Engineer: The target is a YCII-like domain-containing protein from Clostridium acidurici, possibly one domain of it. Target sequence: MQIITIYIRIYADDKKLKGVKAMILYVTILETIDAEKDNEVLEEHIAFLNQKLEEGTLVAKGPFTDHTGGLMIYKANSIDEARKIIETDPAVRDNTRKISLLKEWKSTLEV
The binder is a minibinder of 89 residues. Starting sequence: SEILLEIMLLIKEKGYSYDEYVYVLLKKDKNGKWVIKERSKKLSDKFLDKLVDEATQEVIDMLNSGELEPNIKELEITIKDIEVKEDNQ

A model of the two together, with the target as the first chain:
């Protein structure tokens, strides 16, 4: 049995489309280093990401279609704060993925 | 005038959960109707992809009917929960 919940946020104001909070975007790539262990922690990893989405700390996430890992975009006040948040992700904490990229990002998409 | 939809699907299965998200950019056509300008991706799971299409169209219909008429700078909408039986394969 599957339960699917659909959430939609609508952004209609150009100023809001650019993000009204003065927080910095950080793009990270979490590269899978142990696929079997990664599968074992997947539910906890997704729960962490969903919690961060609900908090507004995470603004985007998605797996790569080649299954090598995923990309996430976090809001934080500094790269050190972003790293601390990302390191609490169960996949990073348990060393099933590693941070292969973490950079401040100035988006042309208004996230 | 453009509207950005951030569509998130939270999928719960026995023993694990995951999410998918899709961004859809809407614009008005020459007749003043909201239409899809761009969609960020197609989901590999065809059932989930269809749900995104249906959710997107439901928002478009509400915008075009006037049921959803933003008179402020932003809106948040939760569409619904869906229960689906698991396929046996």
């Amino acid at each position: 049995m599957q339960i699917i919940t659909i959430y939609i946020r609508i952004y209609a104001d150009d100023k809001k489309l650019k993000g009204v909070k003065a927080m910095i975007l950080y793009v990270t790539i979490l590269e899978t280093i142990d696929a079997e262990k990664d599968n074992e922690v997947l539910e906890e990893h997704i729960a962490f990401l969903n919690q961060k989405l609900e908090e507004g700390t995470l603004v985007a996430k998605g797996p790569f279609t080649d299954h090598t890992g995923g990309l996430m975009i976090y809001k934080a006040n500094s790269i050190d704060e972003a790293r601390k948040i990302i390191e609490t992700d169960p996949a990073v904490r348990d060393n099933t993925r590693k941070i292969s990229l973490l950079k401040e990002w100035k988006s042309t998409l208004e996230v | 005038s453009e509207i950005l939809l951030e569509i998130m699907l939270l999928i719960k299965e026995k023993g694990y959960s995951y999410d998918e998200y899709v961004y859809v950019l809407l614009k008005k056509d020459k007749n003043g109707k909201w239409v899809i300008k761009e969609r960020s991706k197609k989901l590999s799971d065809k059932f989930l992809d269809k749900l995104v299409d249906e959710a997107t169209q439901e928002v478009i219909d509400m915008l075009n009917s006037g049921e959803l008429e933003p008179n402020i700078k932003e809106l948040e909408i939760t569409i619904k929960d869906i229960e689906v039986k698991e396929d046996n394969q």
How does the starting design sit on the target?

Analyst: No pose of it can be trusted, so its contacts can't be read residue by residue. Everything here, structures and outcomes alike, is a computed forecast of how binding shifts, not a laboratory measurement. Each variant is compared with the running best, which for now is the starting design.

Engineer: Begin with L10N, in the binder's first strand. What does the replacement do?

Analyst: It trades a greasy side chain for a polar one. What L10 touches is unknown, for want of a reliable pose. The variant is expected to be a stronger binder, so N10 is carried forward. N10 now pairs backbone to backbone with the target's T5. The polar side chain may simply suit this spot better, but with no earlier contacts to compare, that is a guess.

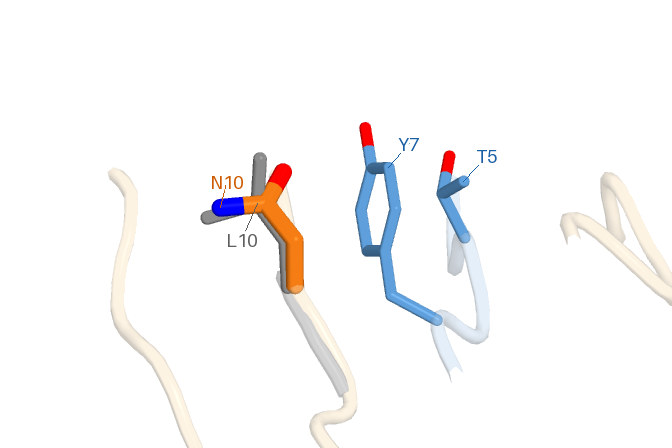
Close-up of L10N, with the old side chain in gray, the new one in orange and the target's T5 and Y7 in blue. Here and below, any dashes link polar atoms that lie close in one sampled model; the text counts only contacts that most of the models share.

Engineer: Next is E6M, in the same strand. What does E6 do before the change?

Analyst: Its backbone pairs with the target's R9, and its negative side chain forms a salt bridge with the target's K106. M6 is expected to be a weaker binder, and E6 stays. The variant has no reliable pose, so its new contacts are unknown. The likely cost is charge: methionine can't form a salt bridge with a lysine.

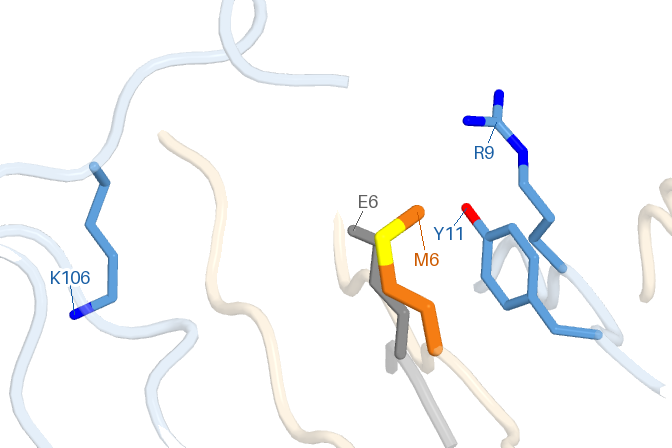
Close-up of E6M with the target's R9, Y11 and K106.

Engineer: What about I79D, in the binder's fourth strand?

Analyst: The binder's I79 pairs through its backbone with the target's I6 and lies against the target's I8. The replacement is predicted to be harmless, neither gaining nor losing noticeably, and it is not kept. D79 has only a faint contact with Y7. Elsewhere, the binder's K41 loses its salt bridge with E104, while its Y23 gains a hydrogen bond to K106 and its L75 settles against I10. Such gains may offset the losses.

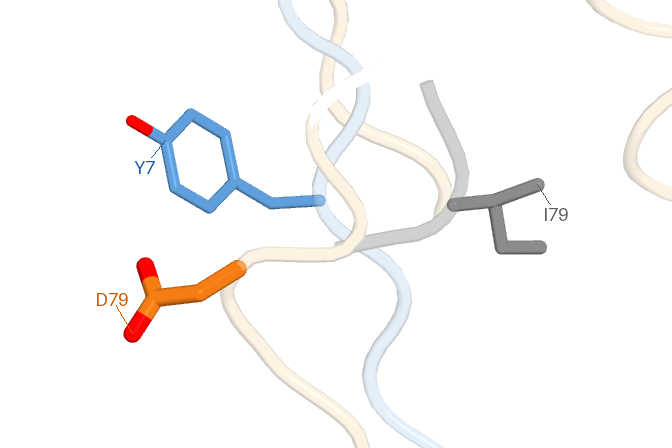
Close-up of I79D, with the old binder laid onto the new pose and the target's Y7 drawn.

Engineer: Then L25I, in the second strand: one greasy side chain for another of the same size.

Analyst: L25 only grazes the target's K21. The variant is predicted to be harmless, about level with the running best, and L25 stays. I25 grazes N77 instead. Two salt bridges from elsewhere in the binder disappear, E2 with K21 and E74 with K16, without a visible penalty. Similar size and greasiness probably explain the tolerance.

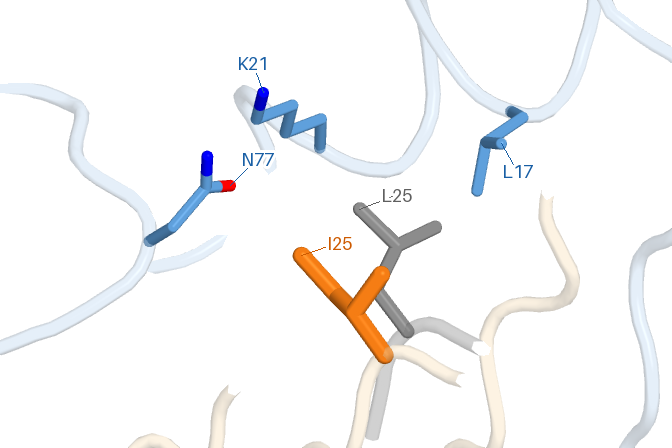
Close-up of L25I with the target's L17, K21 and N77.

Engineer: K41R is a replacement in a loop, and it keeps the positive charge. What is at stake there?

Analyst: K41 forms a salt bridge with the target's E104. The variant is expected to be a much stronger binder, and R41 joins N10 in the running best. R41 keeps the salt bridge and also lies against E104, while the neighboring S40 gains a hydrogen bond to E104. Arginine's larger charged group probably covers the glutamate better. This comes despite the loss of salt bridges from the binder's E2 and E6.

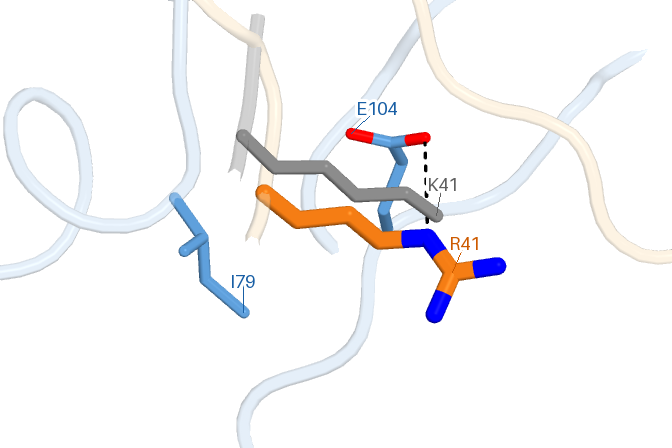
Close-up of K41R with the target's I79 and E104.

Engineer: Now three replacements at once: K73D and L75K in a loop, and K80V in the fourth strand.

Analyst: K73 grazes A12 and D13, L75 pairs through its backbone with I10, and K80 grazes T5 and I6. Together the changes are predicted to be helpful, a plain gain, and all three are carried forward. D73 and K75 have no steady contact with the target, whereas V80 pairs backbone to backbone with I8. The binder's I77 also now lies against R9. Valine is at home in a strand, which may help, but nothing here separates the three contributions.

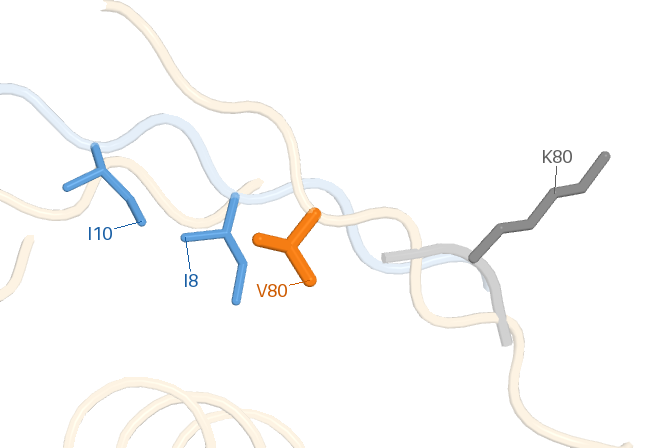
Close-up of K80V, with the old binder laid onto the new pose and the target's I8 and I10 drawn.

Engineer: Another set of three: I11Q in the first strand, with S40V and E74K in loops.

Analyst: I11 rests on the target's Q2. S40 pairs through its backbone with the target's I79 and hydrogen-bonds to E104. E74 only grazes D13. The combination is predicted to be very harmful, and none of it is kept. No trustworthy pose remains, so the new contacts can't be read. Valine can't replace serine's side-chain hydrogen bonding, but the blame can't be divided among the three from this variant alone.

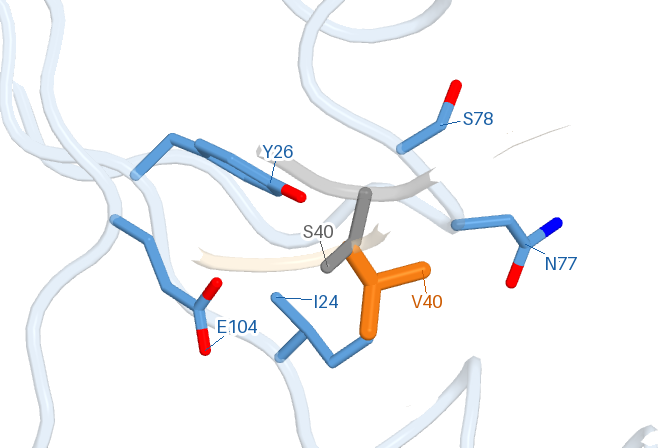
Close-up of S40V with the target's I24, Y26, N77, S78 and E104.

Engineer: I77L is a subtle one, in the loop before the fourth strand. Does the shape of the side chain matter?

Analyst: I77 lies against the target's R9 and Y11. The variant is expected to be a weaker binder, so I77 stays. L77 holds on to Y11 but loses R9. Since both side chains are greasy and equal in size, the difference in branching is the likely reason.

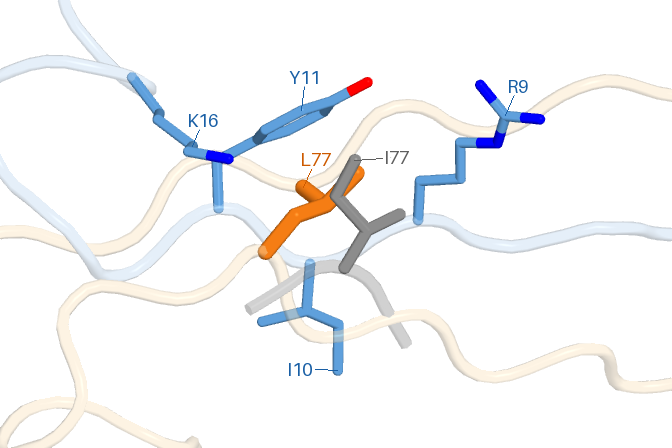
Close-up of I77L with the target's R9, I10, Y11 and K16.

Engineer: Back to position 25, this time with a polar side chain: L25Q.

Analyst: L25 now grazes L17 and K21. This replacement is predicted to be severely harmful, and L25 remains. Q25 still makes only faint contacts, with K15, K16 and L17, while the binder's V84 loses its backbone pairing with I4. The direct contacts don't explain so large a drop. With isoleucine harmless here, though, a need for a greasy side chain is a fair inference.

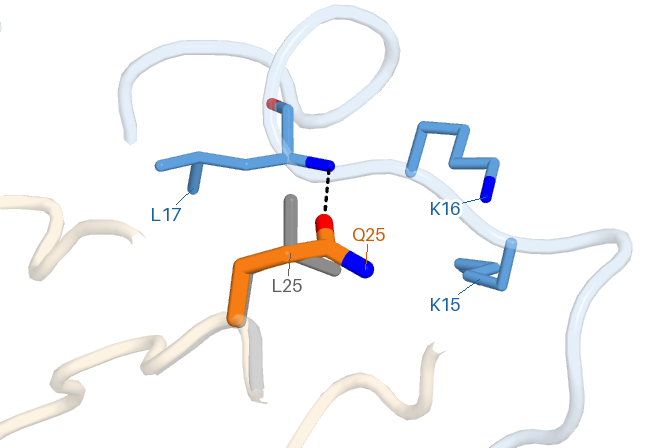
Close-up of L25Q, with the old binder laid onto the new pose and the target's K15, K16 and L17 drawn.

Engineer: S40F puts a large aromatic ring where there was a small serine. What happens?

Analyst: S40 has its backbone pairing with the target's I79 and its hydrogen bond to E104 to lose. The variant is expected to be a far weaker binder, and S40 stays. Both contacts go, F40 lies against L17 instead, and the whole binder shifts. The ring is probably too bulky for the place serine occupies.

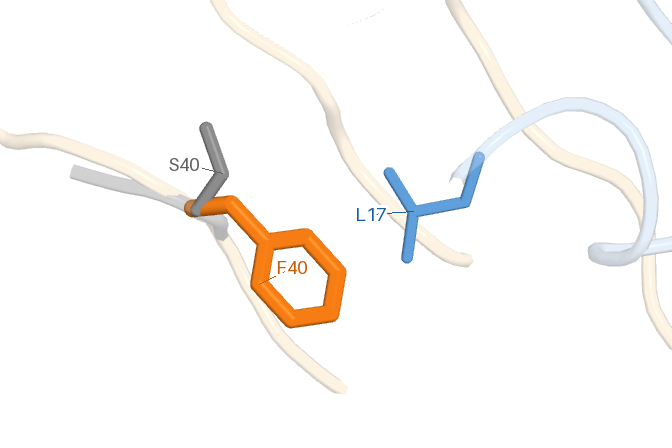
Close-up of S40F, with the old binder laid onto the new pose and the target's L17 drawn.

Engineer: L4Y also brings in an aromatic ring, in the first strand. What does L4 hold?

Analyst: A good deal: its backbone pairs with Y11, and its side chain nestles among Y11, L17, V20 and K21. The replacement is predicted to be very harmful and is dropped. Y4 keeps the backbone pairing and touches Y11 and L17, but not V20 or K21, and the binder shifts. Tyrosine's extra size is the likely problem.

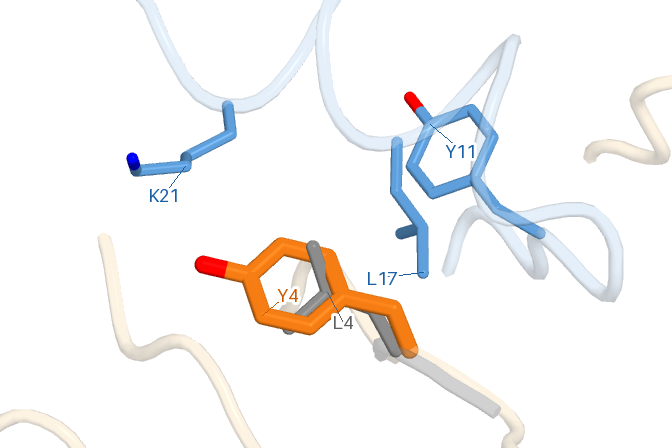
Close-up of L4Y, with the old binder laid onto the new pose and the target's Y11, L17 and K21 drawn.

Engineer: Position 40 again, now with a polar side chain: S40N.

Analyst: The same two S40 contacts are at stake, with I79 and E104. The variant is expected to be a far weaker binder, and serine stays. N40 merely grazes I24 and N77, and the binder's E6 loses its salt bridge with R9. Polarity alone evidently doesn't suffice; asparagine's greater size may be what displaces the old contacts.

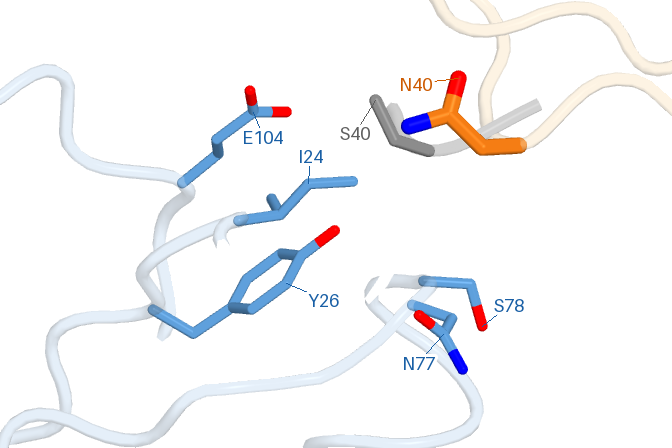
Close-up of S40N with the target's I24, Y26, N77, S78 and E104.

Engineer: R41Q removes the charge at position 41 but leaves a long polar side chain. Is that enough?

Analyst: R41 lies against I79 and E104 and forms the salt bridge with E104. The replacement is predicted to be strongly harmful, so R41 stays. Q41 still lies against both residues and hydrogen-bonds to E104, so the missing piece is the positive charge, the most likely reason for the drop.

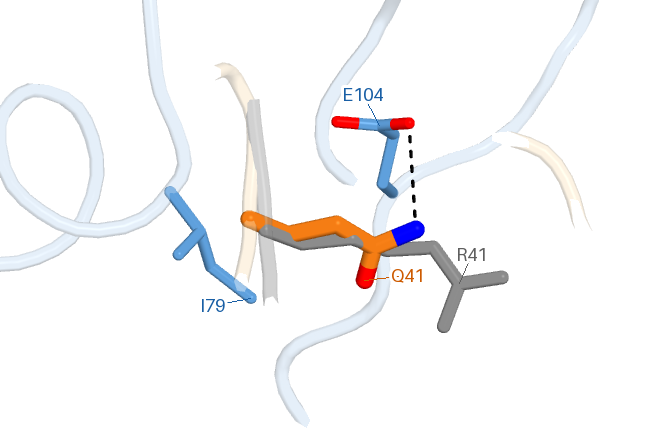
Close-up of R41Q with the target's I79 and E104.

Engineer: I11M tests position 11 by itself.

Analyst: I11 rests on Q2. The variant is expected to be a far weaker binder, and I11 is retained. M11 turns to I4, and the backbone pairings of the binder's T78 with I10 and V80 with I8 vanish. Methionine is longer and more flexible than isoleucine, which may disturb the fit, though the contacts don't show how the fourth strand is affected.

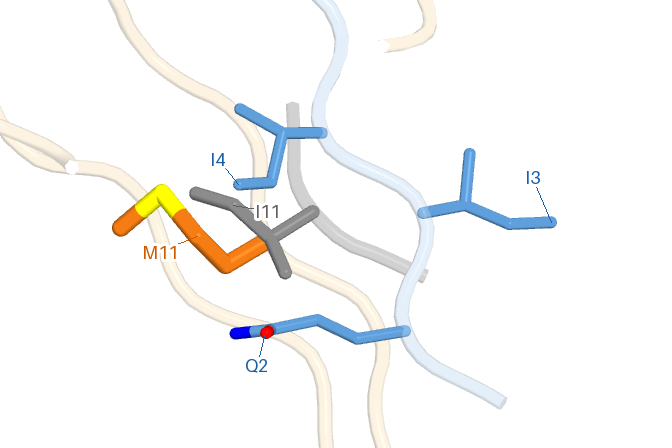
Close-up of I11M with the target's Q2, I3 and I4.

Engineer: T78V swaps in a side chain of nearly the same size, in the fourth strand.

Analyst: T78 pairs through its backbone with I10 and also lies against it. The variant is expected to be a weaker binder, so T78 stays. V78 only grazes I6 and Y7. V80 loses its pairing with I8, while the binder's I82 pairs with I4. The strand's partners change, but why valine would cause that isn't clear from the contacts.

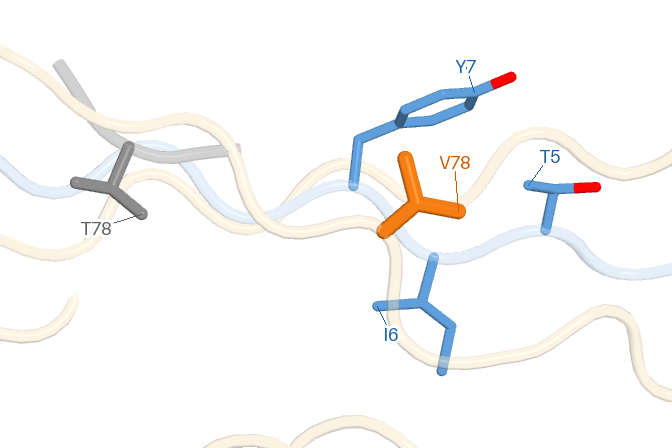
Close-up of T78V, with the old binder laid onto the new pose and the target's T5, I6 and Y7 drawn.

Engineer: Three together again: E2M near the start of the chain, Y23M in the second strand and I82D in the fourth.

Analyst: E2 grazes Y11, A12 and L17; Y23 lies against I24; I82 pairs through its backbone with I6. The set is predicted to be extremely harmful, and all three are dropped. M2 still makes faint contacts, M23 moves to the target's M23, D82 has no steady contact, and the binder shifts. A charge replacing greasy I82 may contribute, but the effects can't be separated.

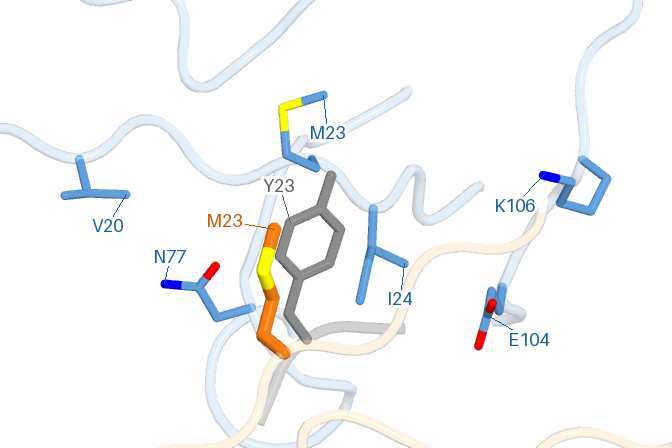
Close-up of Y23M with the target's V20, M23, I24, N77, E104 and K106.

Engineer: And E76D in the loop, with V80K and V84L in the fourth strand?

Analyst: E76 has no steady contact, V80 pairs with I8, and V84 pairs with I4, both through the backbone. As a set they are predicted to be harmless, with no clear change, and the running best stays as it is. D76 grazes I8, R9 and I10, K80 pairs with I6 instead, and L84 only grazes M1 and Q2. Backbone pairing can survive a change of side chain, which may be why K80 is tolerated, but compensation within the set is possible.

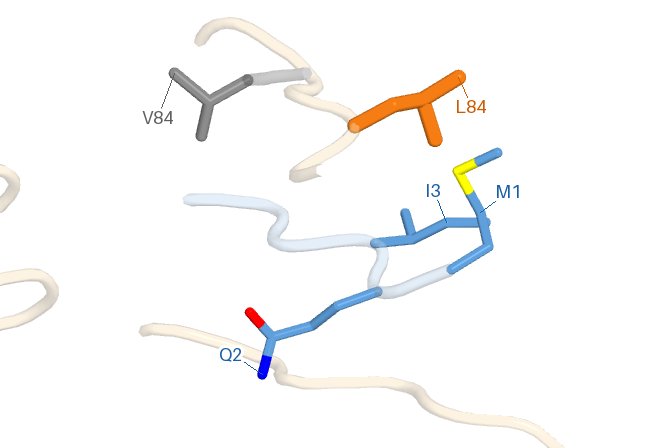
Close-up of V84L, with the old binder laid onto the new pose and the target's M1, Q2 and I3 drawn.

Engineer: D81I exchanges a charge for a greasy side chain, also in the fourth strand.

Analyst: D81 lies against Y7. The variant is expected to be a far weaker binder, and D81 stays. I81 pairs through its backbone with I4 and lies against I6, while the binder's L4 loses K21 and its I77 loses R9. The greasy side chain probably favors a different set of neighbors, at the expense of contacts elsewhere.

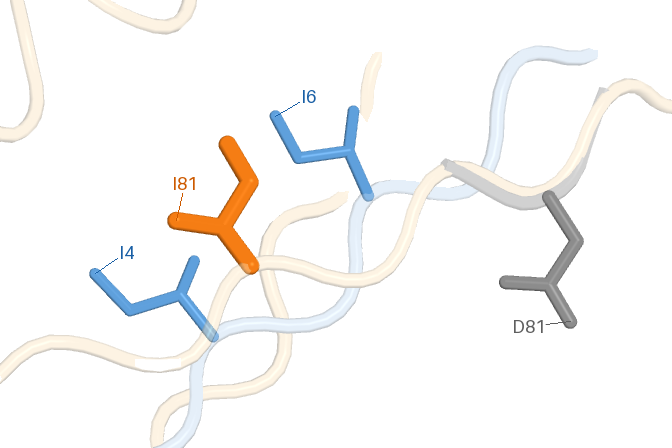
Close-up of D81I, with the old binder laid onto the new pose and the target's I4 and I6 drawn.

Engineer: Which design is best overall, then?

Analyst: The one carrying L10N, K41R, K73D, L75K and K80V. It is expected to be a far stronger binder than the starting design, and its modelled interface is now a confident one. Final sequence: SEILLEIMLNIKEKGYSYDEYVYVLLKKDKNGKWVIKERSRKLSDKFLDKLVDEATQEVIDMLNSGELEPNIDEKEITIVDIEVKEDNQ

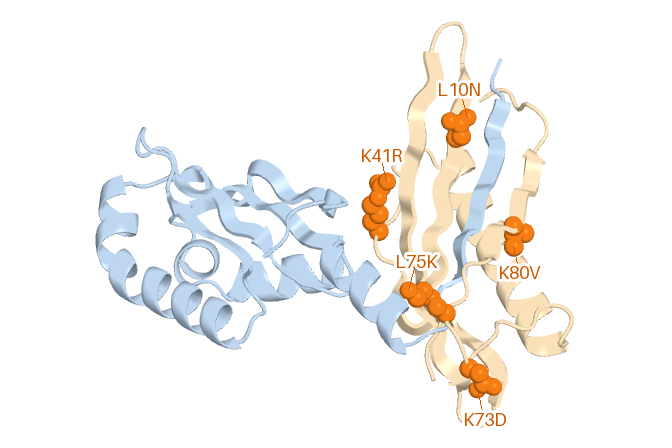
The whole final complex, with the target in pale blue, the binder in pale orange and the side chains that differ from the start as orange spheres.

Engineer: What does this target want from a binder?

Analyst: The predictions favor two binder strands pairing with the target's stretch from I3 to Y11, plus a charged anchor at E104. Position 41 carries that anchor: arginine is favored over lysine, and uncharged glutamine is to be avoided. Beside it, position 40 wants small serine; phenylalanine and asparagine each look very costly, and valine fares badly in a mixed set.

In the first strand, position 4 wants leucine, which fits among Y11, L17, V20 and K21 where tyrosine does not. Position 6 favors glutamate, facing positive R9 and K106, over methionine. Position 11 favors isoleucine over methionine, with glutamine doubtful because it was tried only in company. Asparagine is favored over leucine at position 10.

In the last strand and the loop before it, keep I77, T78 and D81; even close relatives at 77 and 78 are predicted to cost something. Position 79 tolerates aspartate, at least in an earlier background. Position 80 is less settled, since both valine and lysine were tested only within sets. Position 25 hardly touches the target, yet it should stay greasy: isoleucine is tolerated and glutamine is not.